# A nanobody against *Planococcus citri* adenylate kinase

Target, adenylate kinase isoenzyme 1-like isoform X1: MDDTLKVLYKRMNLKELRELGTFVIWVVGGPGIGKTTLCSRLARDFSLVHISISELLHDLISDNPVEGYDEISTMKKGQIVPAEFILFVLKQEMAKNMAQKPKGFLLDGFPMDLAQGTRFENEVAPVDCILYLLADNDTLIERIFYRSKLTKGSALEDPKIVYAKLKSFRDFEKPFNEYYVTQIRDINAIGEPIAVYRKCAMIINDVIIKHYALKVLIHNNAIN

Starting nanobody, numbered sequentially along the chain: QVQLQESGGGLEQPGGSLRLSCATSGVISSALAIGWYRQAPGKQRELVATFVIRSGIEYADFVEGRFTISRDNAKNTVYLQMNGLRPEDTAVYYCHAMRFSGELGRFVDYWGQGTQVTVSS

The two are predicted to dock like this:
Amino acid sequence: MDDTLKVLYKRMNLKELRELGTFVIWVVGGPGIGKTTLCSRLARDFSLVHISISELLHDLISDNPVEGYDEISTMKKGQIVPAEFILFVLKQEMAKNMAQKPKGFLLDGFPMDLAQGTRFENEVAPVDCILYLLADNDTLIERIFYRSKLTKGSALEDPKIVYAKLKSFRDFEKPFNEYYVTQIRDINAIGEPIAVYRKCAMIINDVIIKHYALKVLIHNNAIN
Amino acid sequence: QVQLQESGGGLEQPGGSLRLSCATSGVISSALAIGWYRQAPGKQRELVATFVIRSGIEYADFVEGRFTISRDNAKNTVYLQMNGLRPEDTAVYYCHAMRFSGELGRFVDYWGQGTQVTVSS
Repeated sequence: MDDTLKVLYKRMNLKELRELGTFVIWVVGGPGIGKTTLCSRLARDFSLVHISISELLHDLISDNPVEGYDEISTMKKGQIVPAEFILFVLKQEMAKNMAQKPKGFLLDGFPMDLAQGTRFENEVAPVDCILYLLADNDTLIERIFYRSKLTKGSALEDPKIVYAKLKSFRDFEKPFNEYYVTQIRDINAIGEPIAVYRKCAMIINDVIIKHYALKVLIHNNAIN
Repeated sequence: QVQLQESGGGLEQPGGSLRLSCATSGVISSALAIGWYRQAPGKQRELVATFVIRSGIEYADFVEGRFTISRDNAKNTVYLQMNGLRPEDTAVYYCHAMRFSGELGRFVDYWGQGTQVTVSS
């Protein structure tokens, strides 16, 4: 039992998230699907806090080598970073943003396996909605290599690493989709970016309306 | 290997000040949390102040603005400036760091030997 970890988790004040009705949306999709670009625009337009797991981990590496470097390197090779590490860092980032009393969080690239998702729900809050971006492997591969051509300084994508990431994602899908069948909203991500955006925006608006209605109900019950 | 060495404790009057130092073995930038805990006789060890990756600095409620944590990365040293000392601040103060071990798959805590702070009543 790690008493210091429990102390740090209690002081994060994430309990307030549930009390304020701050909703949590997970955005899940295969590598190369364009999650971060989509989420950045959605978060801006709906005034949500966007947390990209890949950017979060990149920031940890960029500032200084971290002893957890093997875990981050393992993720880059298509393997899963331990849930304890990801959840600690994610919870700290969420706690930092709670000072702004955000309407909701848009978690981009989380979870990466079922254990991460279920632990998050036990330790932080139930997920309110999962935006599930659908694309076949051929489309994902095409987008990964097209993006490499457009990005200056981008190293050649090693096909073995790309295929390993795809395999890891498809192995994750099966147990995840079975567990979260009621929370998942499927979104065809093969089409035009504006169509993908519009579908996600409709779903996010529904989540916002649901949470507003819930606040009104709680307020009316407290008065009565 | 991670090593933490505290210094700067001592005897002080109520309202006085002390500055604690923690020399580290060059691990400040790699720690997920680094800071100070204290333990009074017969009490559990409790957080005083800590840097935490991403979320920044956390202070215990009893600090009430009296203590300030700081660090000097070039010297690999973490400090605790303690002002407005009270008799209830009497405790052994420990430097603490937490890291994630990829080899062990878990968080690992590192503790210094502690430095005694005594505030006369």

No experiment stands behind these structures or binding outcomes; all are computed predictions.

## CDR1 and CDR3 near target Phe85 and Asn64

Step 1 is Leu32→Val in CDR1, where the leucine rests against target Phe85 and Phe88. The variant is predicted to bind better and becomes the parent sequence. Valine keeps the Phe88 contact and gives up Phe85, while binder Phe100 gains target Glu84. The shorter side chain may let the loops settle more comfortably.

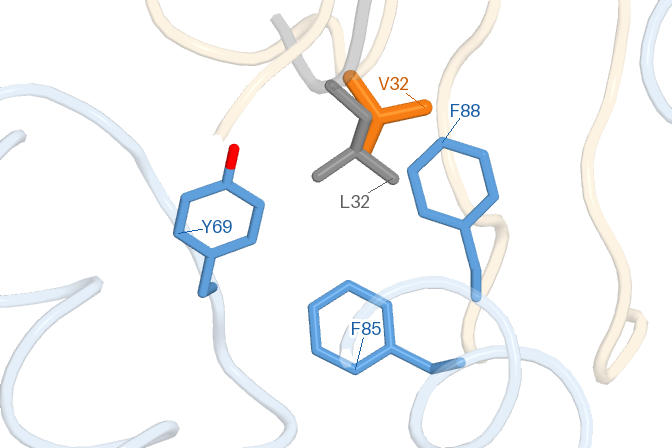
Leu32→Val beside target Tyr69, Phe85 and Phe88, with the old side chain gray, the new one orange and target residues blue. In every panel, a dashed line is a polar contact in that particular model; a bond that most other predictions lack is treated as absent in the text.

Step 2 is Phe107→Tyr in CDR3, whose ring contacts target Leu5, Glu84, Phe85 and Phe88. With this substitution, predicted binding becomes far weaker, and Phe107 stays. No reliable bound arrangement emerges. The added hydroxyl may be hard to accommodate in this largely nonpolar site.

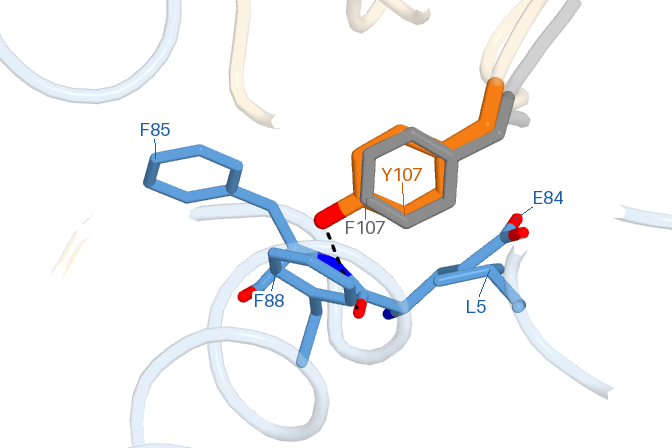
Phe107→Tyr with target Leu5, Glu84, Phe85 and Phe88.

Step 3 is Ser29→Lys in CDR1, where serine only grazes target Val66 and Glu67. Modelling leaves the interface about as strong, and the parent sequence stands. Lysine merely brushes target Asn64, so its charge apparently finds no partner.

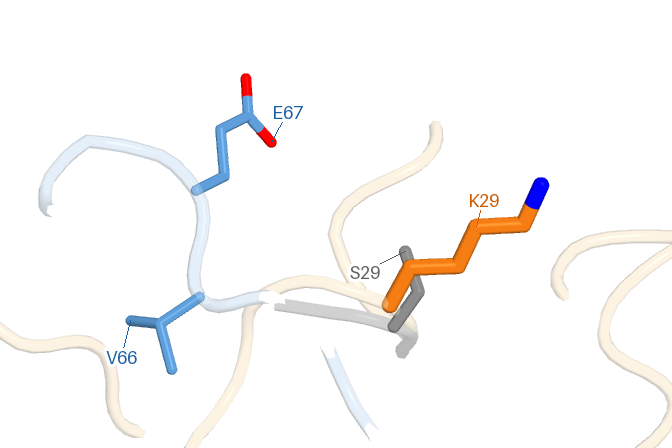
Ser29→Lys near target Val66 and Glu67.

## The loops facing target Phe88, Glu71 and Lys96

Step 4 is Ile53→Leu in CDR2, where isoleucine touches target Leu60 and Phe88. Against the parent sequence, the variant ranks higher for predicted binding and is carried forward. Leucine keeps those contacts and adds target Val89 and Gln92, suggesting that its branching fits this surface better. Binder Asp61 also gains a salt bridge to target Arg11, while binder Arg54 loses one to target Glu93.

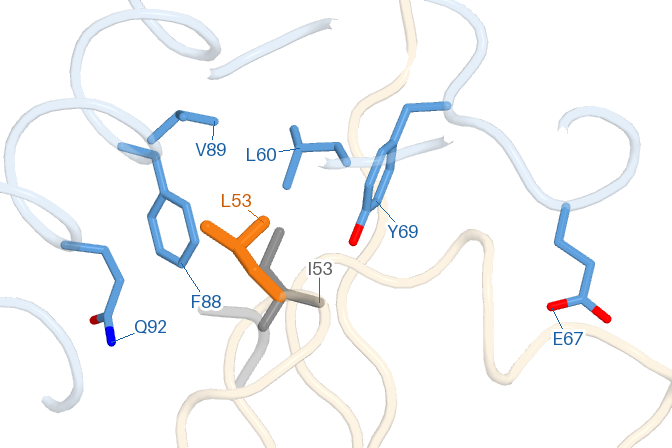
Ile53→Leu among target Leu60, Phe88, Val89 and Gln92.

Step 5 is Gly102→Phe in CDR3, where glycine scarcely reaches target Glu71. The variant is expected to bind about the same and is not kept. The ring meets target Glu71, Pro82 and Phe85, but binder Val32 loses Phe85, binder Phe100 loses Glu71, and binder Ala31 loses a backbone hydrogen bond to target Tyr69. Gains and losses plausibly cancel.

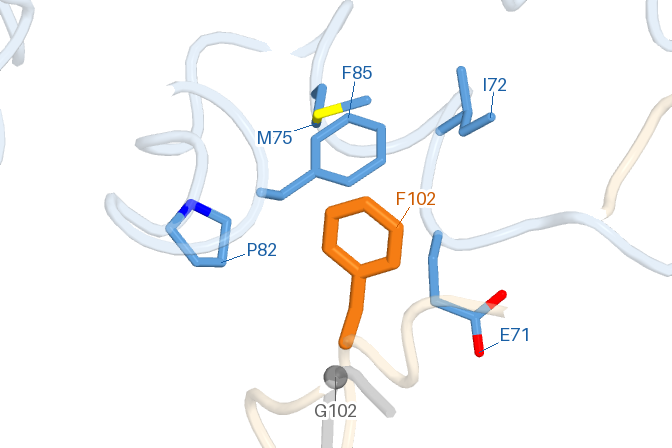
Gly102→Phe with target Glu71, Pro82 and Phe85.

Step 6 is Ser55→Asp in CDR2, where serine makes glancing contact with target Lys96. Once aspartate is introduced, the binder is predicted to be neither tighter nor weaker, so serine remains. A salt bridge forms with Lys96, but such pairs often gain little when water competes for both charges.

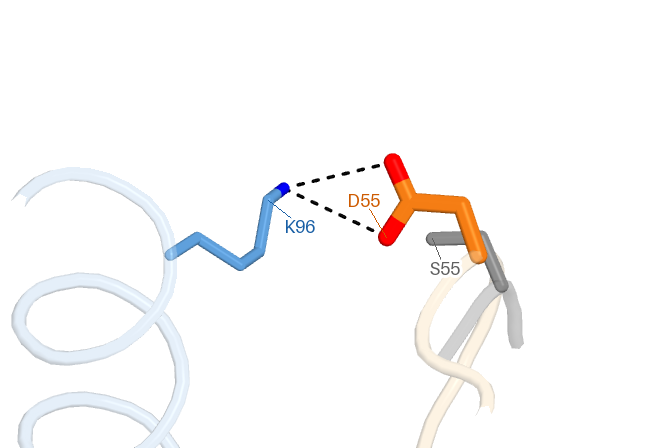
Ser55→Asp beside target Lys96.

## CDR1 and CDR3 near target Glu67 and Glu84

Step 7 is Ser29→Trp. In the current parent sequence, this serine hydrogen-bonds to target Glu67. The model leaves binding essentially unchanged, and the substitution is set aside. Tryptophan lies against target Asn64 instead, apparently an even trade.

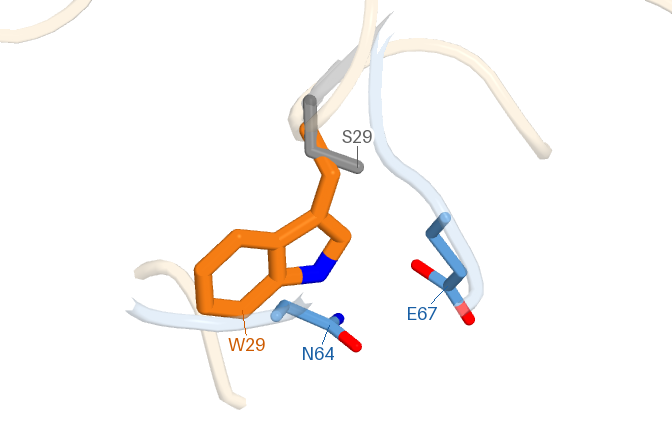
Ser29→Trp with target Asn64 and Glu67.

Step 8 is Ser29→Arg, replacing the same serine and its bond to target Glu67. The variant ranks about level with the parent sequence for predicted binding and is not adopted. Arginine leans on target Asn64 without forming a salt bridge. Such tolerance of different side chains suggests that position 29 contributes little.

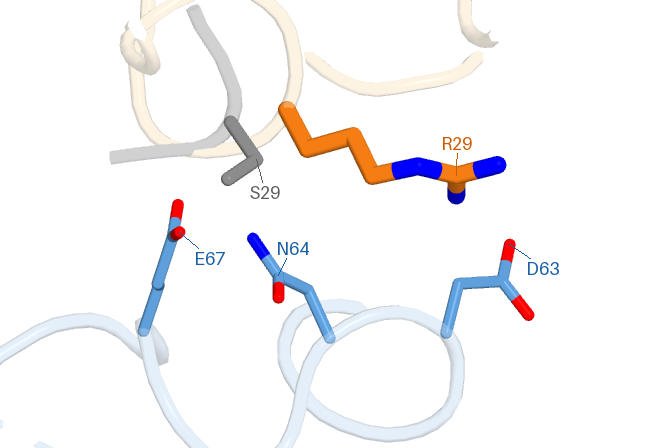
Ser29→Arg near target Asp63, Asn64 and Glu67.

Step 9 revisits Phe107→Tyr, now with binder Leu53 present; the phenylalanine still touches target Leu5, Glu84, Phe85 and Phe88. The variant is predicted to bind far worse and is dropped. Again the complex cannot be placed with confidence, which supports the inference that this site disfavors the hydroxyl.

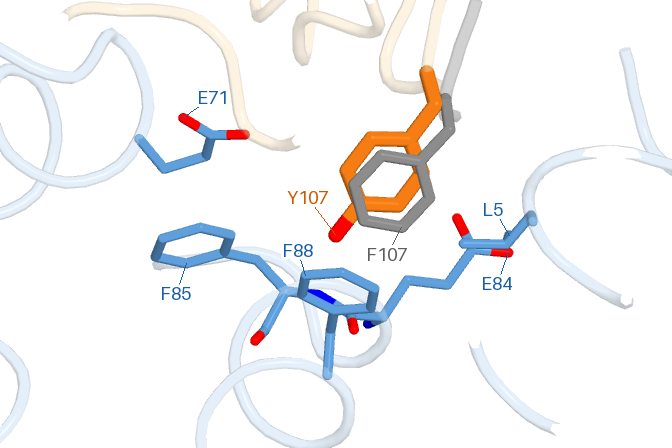
Phe107→Tyr with target Leu5, Glu71, Glu84, Phe85 and Phe88.

## CDR2 against target Arg11 and Gln92

Step 10 is Glu58→Tyr, where glutamate lies against target Arg11 and forms a salt bridge with it. With tyrosine, the nanobody becomes a tighter predicted binder and the new parent sequence. Tyr58 contacts target Arg11, Met12 and Gln92 and hydrogen-bonds to Gln92, while binder Met98 gains target Leu8. This broader fit probably outweighs the lost charge pair.

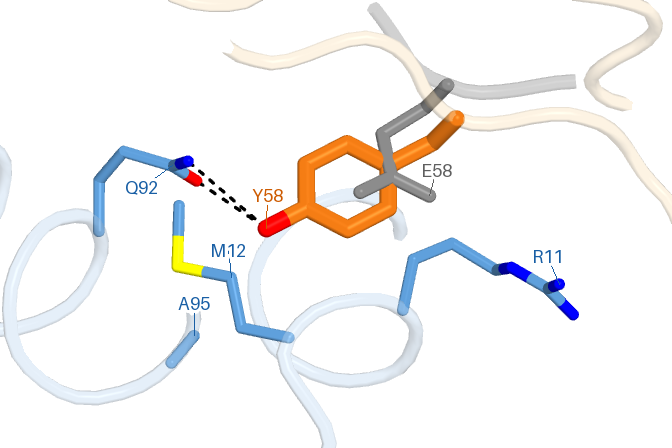
Glu58→Tyr with target Arg11, Met12, Gln92 and Ala95.

Step 11 is Leu53→His, where leucine sits against target Phe88, Val89 and Gln92. In the model the interface weakens, so leucine stays. Histidine trades that packing for a backbone hydrogen bond to Gln92, and binder Val52 loses Phe88 and Gln92. A polar ring seems a poor match for this greasy patch.

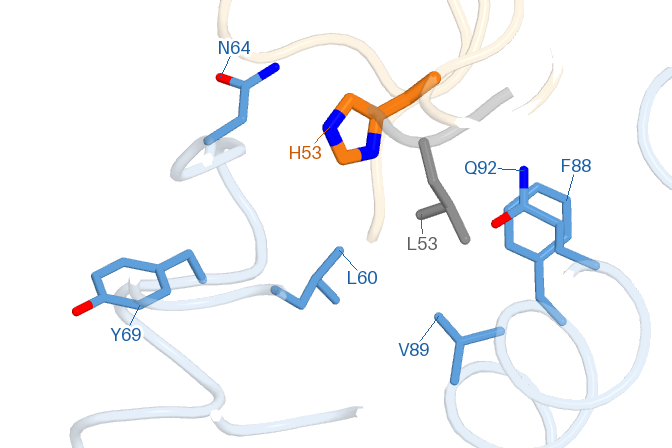
Leu53→His among target Leu60, Phe88, Val89 and Gln92.

Step 12 is Ser55→Phe, at the serine that just reaches target Lys96. The variant ranks far below the parent sequence for predicted binding and is discarded. Phenylalanine lands on target Leu8 and Arg11, and binder framework residues Arg45 and Leu47 lose target Met1 and Arg11, respectively. Unlike the small aspartate, the bulky ring appears to shift the whole binder.

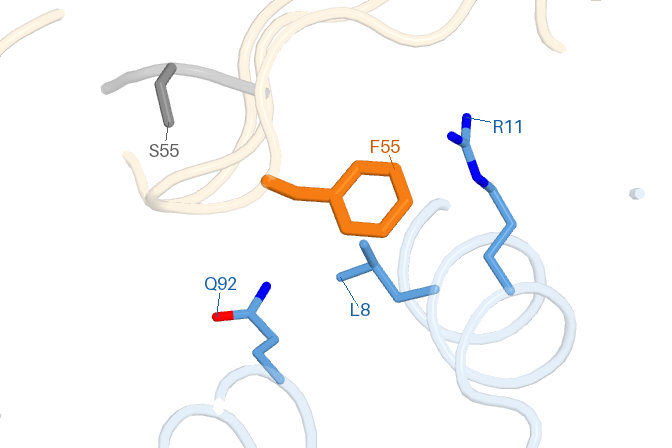
Ser55→Phe with target Leu8, Arg11 and Gln92, the old binder laid onto the new pose.

Step 13 is Val52→Leu, where valine nestles against target Phe88 and Gln92. The variant is expected to bind far worse, and valine is retained. Leucine touches target Leu8 instead, and binder Leu53 loses target Phe88 and Val89. The extra length likely pushes the loop out of place, which a new salt bridge between binder Arg54 and target Glu93 does not offset.

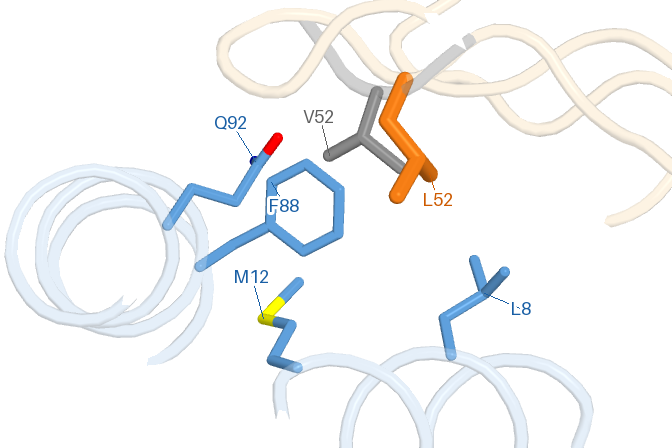
Val52→Leu with target Leu8, Met12, Phe88 and Gln92.

Step 14 is Tyr58→Leu, where tyrosine spans target Arg11, Met12 and Gln92. With leucine, the nanobody becomes a weaker predicted binder, so Tyr58 stays. Leucine touches target Leu8 and Arg11 but loses Met12 and the hydrogen bond to Gln92. Like the original glutamate, it seems unable to bridge the site as tyrosine does.

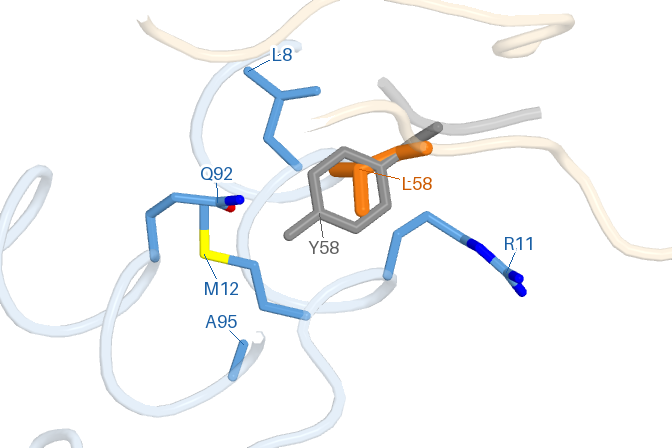
Tyr58→Leu with target Leu8, Arg11, Met12 and Gln92.

Step 15 is Val52→His, again at the valine touching target Phe88 and Gln92. Modelling gives a far weaker interface, and the parent sequence stands. No dependable bound structure results, so contacts cannot explain the loss. Histidine and leucine are both larger than valine, suggesting limited room here.

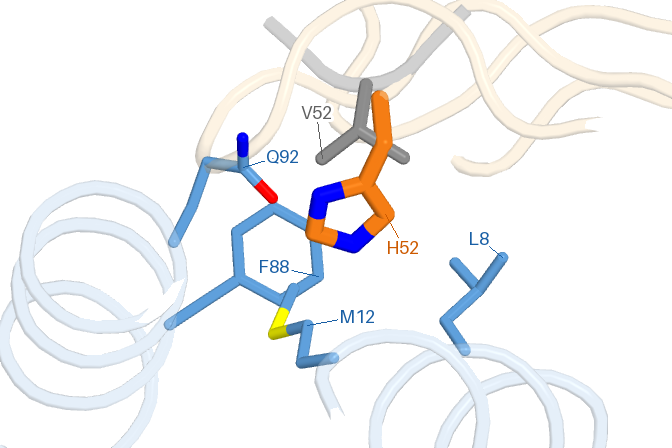
Val52→His with target Leu8, Met12, Phe88 and Gln92, the variant laid onto the earlier design's pose.

## The whole interface

The best design carries Leu32→Val, Ile53→Leu and Glu58→Tyr. It is predicted to bind far better than the starting nanobody, with a confidently modelled interface.

Final sequence: QVQLQESGGGLEQPGGSLRLSCATSGVISSAVAIGWYRQAPGKQRELVATFVLRSGIYYADFVEGRFTISRDNAKNTVYLQMNGLRPEDTAVYYCHAMRFSGELGRFVDYWGQGTQVTVSS

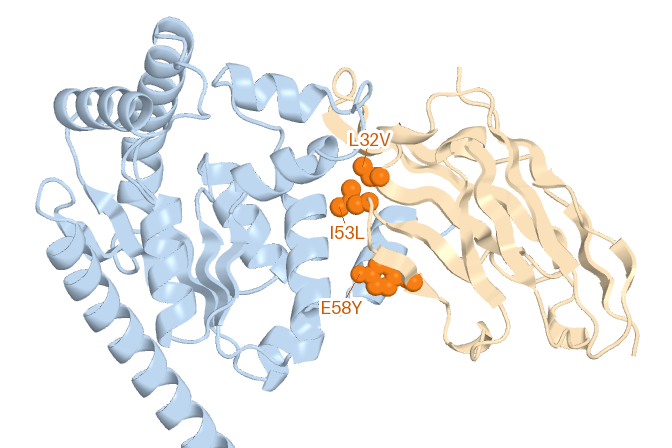
The final complex, with the target pale blue, the binder pale orange and side chains that differ from the start as orange spheres.

The predictions favor closely fitted nonpolar side chains around target Phe88: compact valines at binder positions 32 and 52, leucine at 53 and phenylalanine at 107. At binder position 58 they favor tyrosine, which covers target Arg11 and Met12 while hydrogen-bonding to Gln92.

Other modelled contacts are untested by substitution. Binder Met98 and Phe100 extend the packing around target Phe88 and Phe85, binder Tyr59 and Asp61 hold target Arg11, and binder Tyr37, His96, Asp109 and Trp111 surround target Thr4.

In the binder, the predictions argue against enlarging Val52, placing a polar ring at 53, putting a bulky aromatic at 55 or adding a hydroxyl at 107. New contacts from positions 29 and 102, or a salt bridge from 55, bring no clear predicted gain. This target appears to reward a precise fit around its Phe88 and Gln92 more than added bulk or charge.